# A helical minibinder on the face of an iron transporter

Picture a surface of beta strands with a loop alongside it, rich in proline, leucine and methionine, and a few charged side chains nearby. This patch belongs to our target, an iron transporter from Pseudomonadota, and it was covered by a helical minibinder of 70 residues.

Here is the target sequence, which may be a single domain of the protein: MKTSTRAFTAAAMLTGSLVLAGHAIAGEVVVGEPVEKHGMEIGAVYLQPVMMTPELPGMGEKDIHLEADIAALPGNNNGAGAWVPYLGITFTLTKDGSDWSRTGAFMPMVASDGPHYGANIKLDGPGKYHVVYHIDPPPYQGFYRHKDKETGVGKWWVPFDVEWDFAYVGTGKKGGY

And here is the binder we started from: MLYEITLEAFESFVENGGDLEFLRGNIQGMLYYVADYLEKNGYAFTLKELREARKIFRELIEEYEEEEEE

Every structure and every change in binding I will describe came from a computer prediction, with nothing measured at the bench. At each step, a script mutated the best design so far, which I will call the baseline. Try guessing the outcomes as we go.

## The contacts of helix 1, helix 3 and the following loop

We began with F13I/L31I. The binder's F13, in helix 1, had rested on the target's loop residues L56 and P57, while L31, in helix 3, lay against the target's A105. The pair scored far below the baseline, and the binder could no longer be placed reliably. Isoleucine branches close to the backbone and may have fitted poorly, but either mutation could have been responsible.

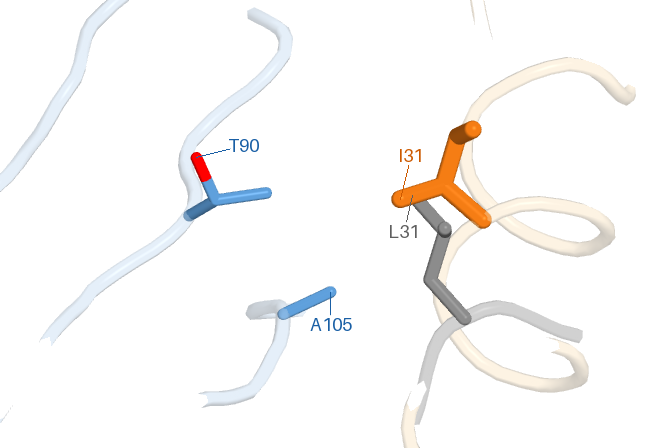
L31I near target T90 and A105, with the old side chain in gray, the new one in orange and target residues in blue. Throughout, dashed lines are the polar contacts of just the one model drawn; the discussion ignores those that don't recur across predictions.

Next came F45Q, in the binder's loop between helices 3 and 4, where the phenylalanine had leaned on the target's T103. Predicted affinity fell sharply. No trustworthy arrangement of the complex emerged, so I can only suggest that a flexible, polar amide was a poor substitute for a ring covering the strand.

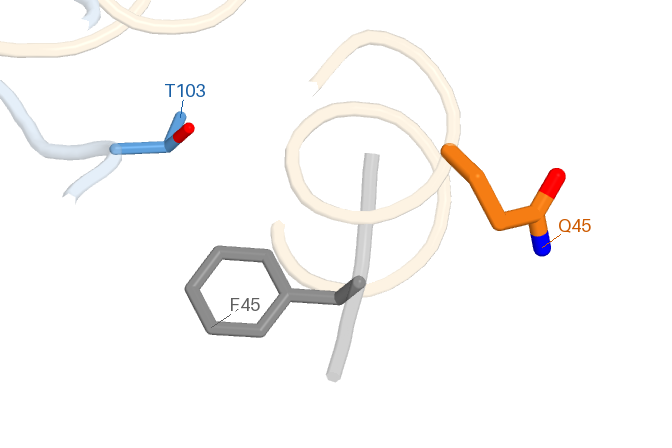
F45Q beside target T103, with the variant overlaid on the earlier design's bound position.

What about Q28Y? In helix 3, the glutamine had touched the target's G88 and M107 and hydrogen-bonded to its Q141 and to the backbone of its I89 and F106. The variant ranked worse. Tyrosine bonded to the backbone of target L87 and lay against M107, P108 and Q141, but the original hydrogen bonds were gone, and the binder's F13 and F22 lost contact with target L56. The ring apparently could not replace an amide that both donates and accepts hydrogen bonds.

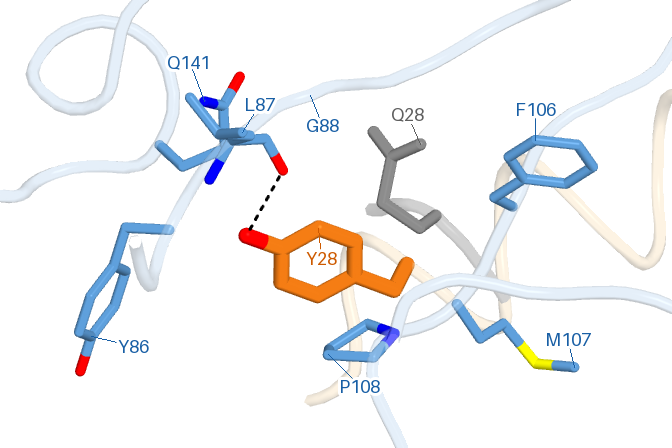
Q28Y among target Y86, L87, G88, F106, M107, P108 and Q141.

With F13M, we returned to the binder's ring on target L56 and P57. This design was far inferior by the score and had no dependable placement. Methionine is hydrophobic too, so the loop may have needed the flat aromatic face, which often stacks well on proline.

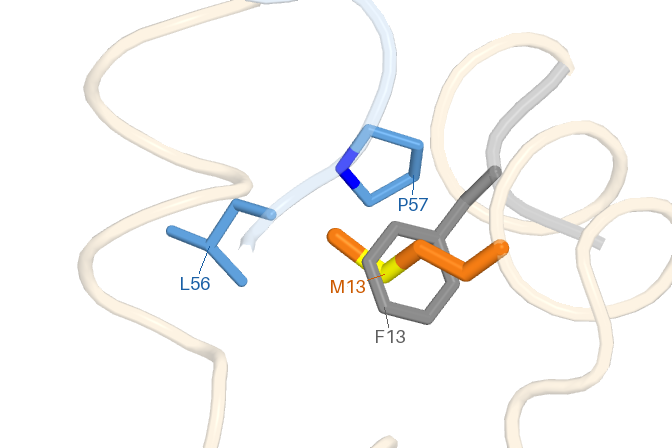
F13M beside target L56 and P57, with the variant superimposed on the earlier design's bound position.

Then came Y32L/D36N, both in helix 3. Y32 had nestled against the target's L56, M59, M107 and A119 and hydrogen-bonded to its N120 backbone. D36 had touched target M59 and formed a salt bridge with K62. The double mutant ranked far worse, and its position on the target was uncertain. Leucine lacks the ring and hydroxyl, and asparagine lacks the charge; either loss, or both, could have mattered.

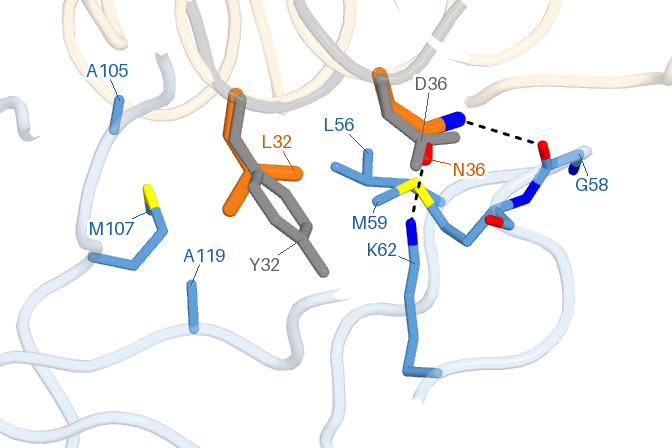
Y32L/D36N with target L56, G58, M59, K62, A105, M107 and A119.

G29L/Y33M changed two neighbors on the same helix. G29 had only grazed the target's L56 and M107, and Y33 had just brushed its P57 and M59. There was a large fall in predicted affinity, with no credible complex to inspect. Leucine may have crowded the space over the glycine, or the tyrosine may have mattered more than its light contact suggested.

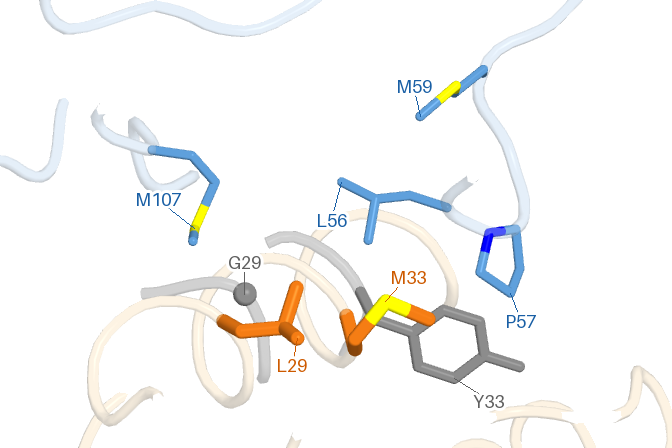
G29L/Y33M near target L56, P57, M59 and M107.

A44K took us back to the binder's loop, where the alanine had made no consistent contact with the target. It scored above the baseline and was carried forward. The lysine found no lasting partner either, so the contacts did not explain the gain.

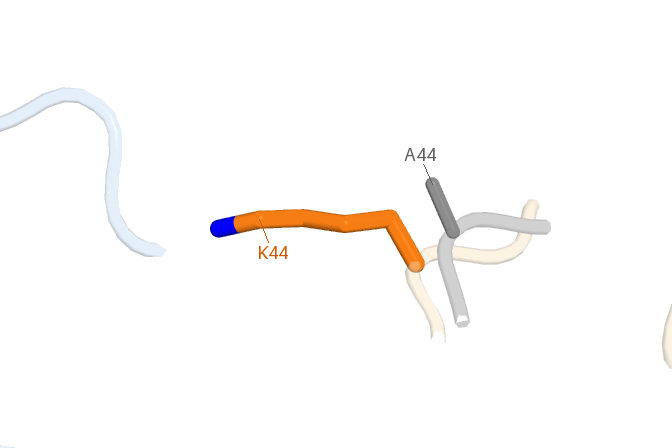
A44K, with no target residue near enough to be drawn.

## Where the target's strands meet its loop

On the baseline carrying K44, the script tried Q28Y again. Here the glutamine had touched target M107 and held the same hydrogen bonds to I89, F106 and Q141. This time the design ranked far worse. Tyrosine again reached the target's L87 backbone, M107, P108 and Q141. Elsewhere, the binder's A35 met target G104, its E39 met T103, and its K44 hydrogen-bonded to S101. Those additions seemingly could not make up for the glutamine's lost bonds.

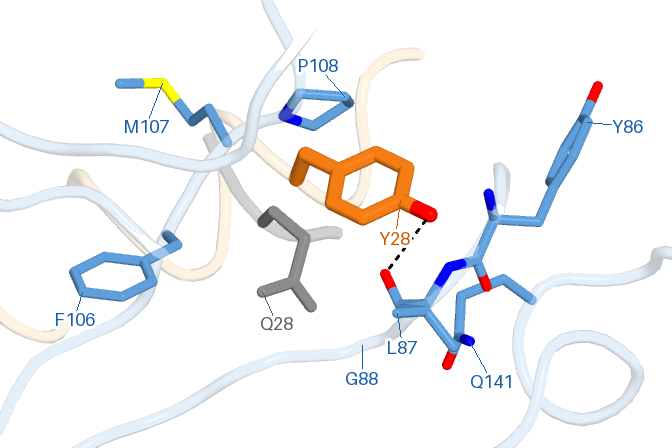
Q28Y, shown with target Y86, L87, G88, F106, M107, P108 and Q141.

The following step was E39L/L47Y. E39, in helix 3, had lain along the target's R102 in a salt bridge, and L47, in helix 4, had sat on its T90, T103 and H134. Predicted affinity fell steeply, leaving no clear binding arrangement. Perhaps the arginine lacked a polar partner, or perhaps tyrosine was too bulky for its site. This step could not separate the two.

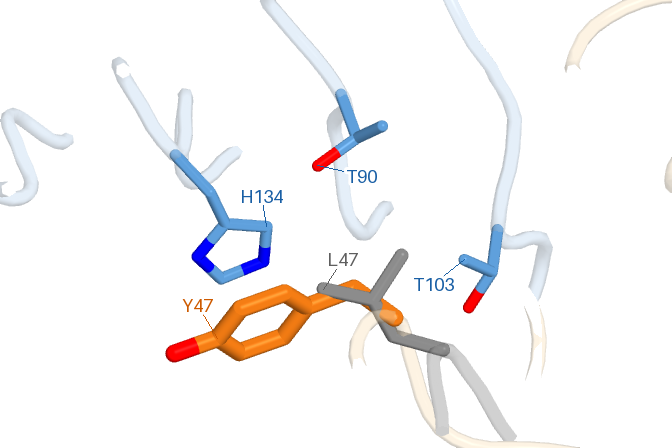
L47Y against target T90, T103 and H134.

Now consider Y33H. In this baseline, the binder's tyrosine had rested against target L56. The variant scored far below the baseline. Histidine touched target P57 instead, and the binder's Q28 picked up G88, but its D36 lost M59 and its K40 lost a hydrogen bond to the target's G58 backbone. My reading is that the larger ring had helped seat helix 3 along the target's loop.

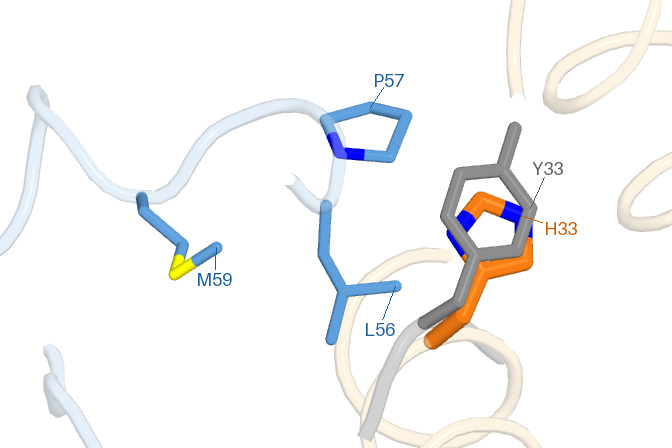
Y33H next to target L56, P57 and M59.

L31S changed only the binder's leucine over target A105. By the score it was greatly inferior, and the prediction could not settle where the binder belonged. A small alanine on a strand leaves room for a partner's hydrophobic side chain, and serine was probably too short and polar to fill it.

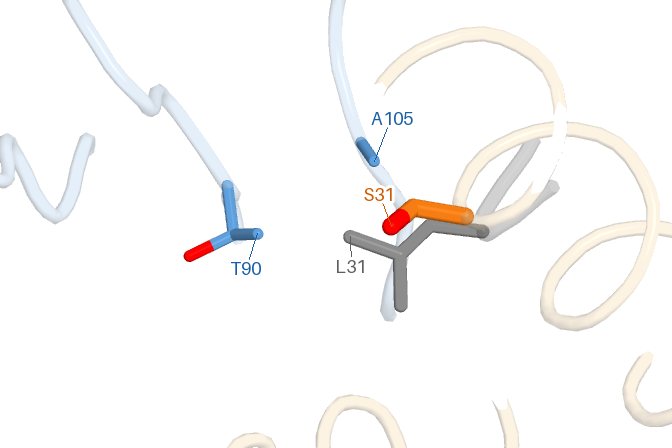
L31S near target T90 and A105.

Q28Y/G29I then replaced both the binder's glutamine, bonded to target I89, F106 and Q141, and the adjacent glycine, which had skimmed target L56 and M107. The combination ranked far worse and gave no reliable complex. Since Q28Y alone had already cost a great deal, we learned little about the isoleucine.

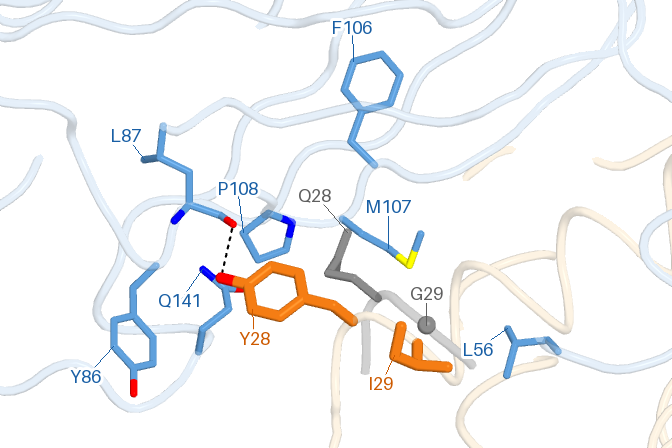
Q28Y/G29I with target L56, Y86, L87, F106, M107, P108 and Q141.

Q28I put an aliphatic side chain in place of that same hydrogen-bonding glutamine beside target M107. Predicted affinity fell a long way, and no new contacts could be assigned with confidence. Isoleucine's side chain cannot form hydrogen bonds, and tyrosine had bonded elsewhere, so both results suggested that this site depended on glutamine's particular reach and polarity.

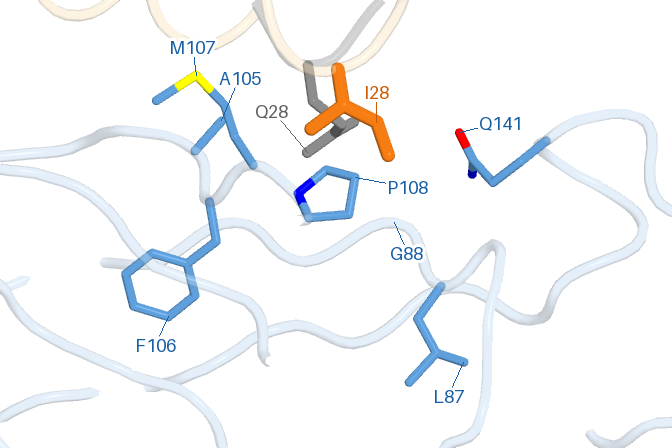
Q28I among target L87, G88, A105, F106, M107, P108 and Q141.

G29A added a methyl group where the binder's glycine had lightly brushed target L56 and M107. Predicted affinity rose, and A29 joined K44 in the baseline. The contacts stayed just as faint, so they offered no explanation. Alanine favors a helix more than glycine does, and it may have steadied helix 3 while taking up little room. Leucine and isoleucine might have been too large here, although neither was tried alone.

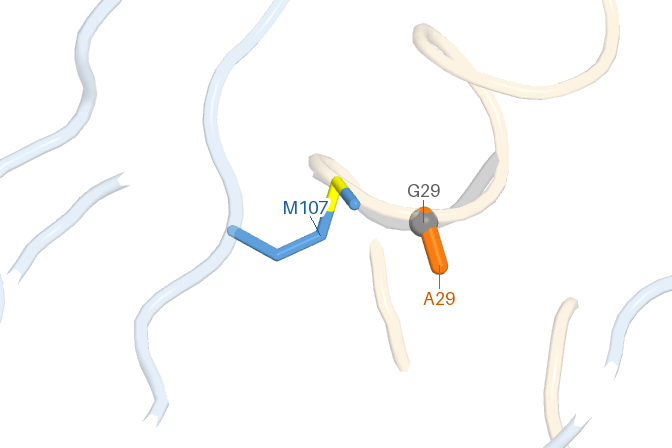
G29A beside target M107.

## The strands beneath helices 3 and 4

That brought us to E39N/L47I. The binder's E39 had been touching target R102 and K122, with its salt bridge to R102, while L47 still covered target T90, T103 and H134. The pair ranked better, and both mutations were kept.

N39 stayed against target R102 and traded the salt bridge for a hydrogen bond to the T103 backbone. I47 lay on target T90, F91, T92 and H134. The backbone of the binder's F45 also gained a hydrogen bond to target T103, while its D36 lost one to the G60 backbone and its L50 left T103. The shorter polar residue and reshaped hydrophobic one may have let the binder settle more snugly on the strands, though neither could be credited alone.

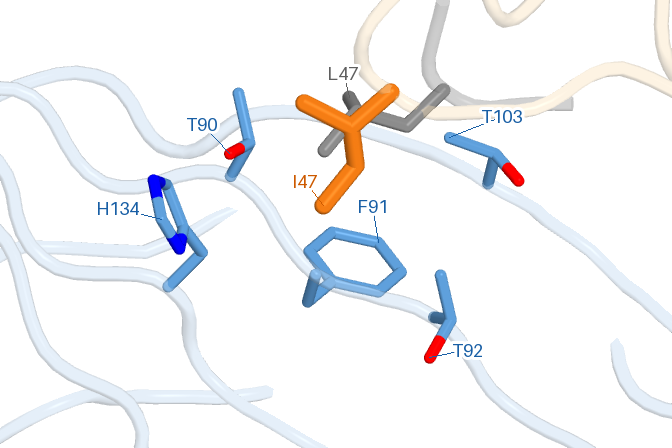
L47I with target T90, F91, T92, T103 and H134.

## The interface as a whole

The best design carried G29A/E39N/A44K/L47I. It ranked far better than the start, and its interface was predicted with confidence.

Its sequence was: MLYEITLEAFESFVENGGDLEFLRGNIQAMLYYVADYLNKNGYKFTIKELREARKIFRELIEEYEEEEEE

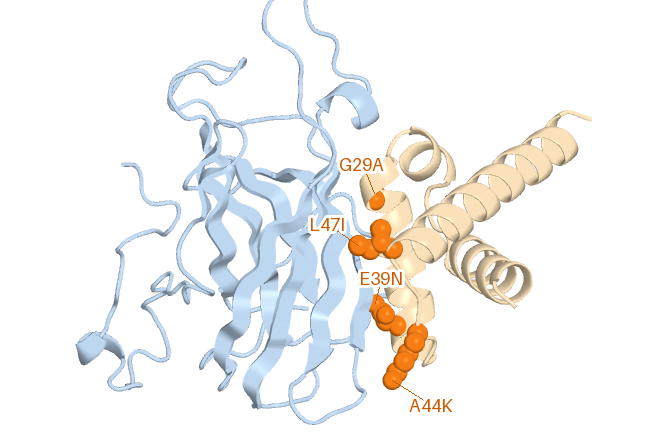
The whole final complex, with the target in pale blue, the binder in pale orange and side chains that differ from the start as orange spheres.

So what did this target want? Along the binder's helix 3, the predictions favored glutamine at 28 to bond with the target's backbone, leucine at 31 to cover target A105, and tyrosine at 33 beside the target's loop. They also favored keeping Y32 in its hydrophobic cradle and D36 opposite target K62, although those were only changed together. Phenylalanine was preferred at binder positions 13, on the target's loop, and 45, on its T103. The binder's N16, F22, K40, L50 and R51 made contacts too, but were never varied.

Around that core, the predictions favored a small alanine at 29, lysine at 44, and a short polar asparagine at 39 together with hydrophobic isoleucine at 47. In the best design, K44 did hydrogen-bond to the backbone of target D99.

They argued against replacing Q28 with tyrosine or isoleucine, making position 31 small and polar, or trading the interface's aromatic residues for smaller or more flexible ones. Bulk at 29 or 47 remained suspect, on the weaker evidence of paired mutations.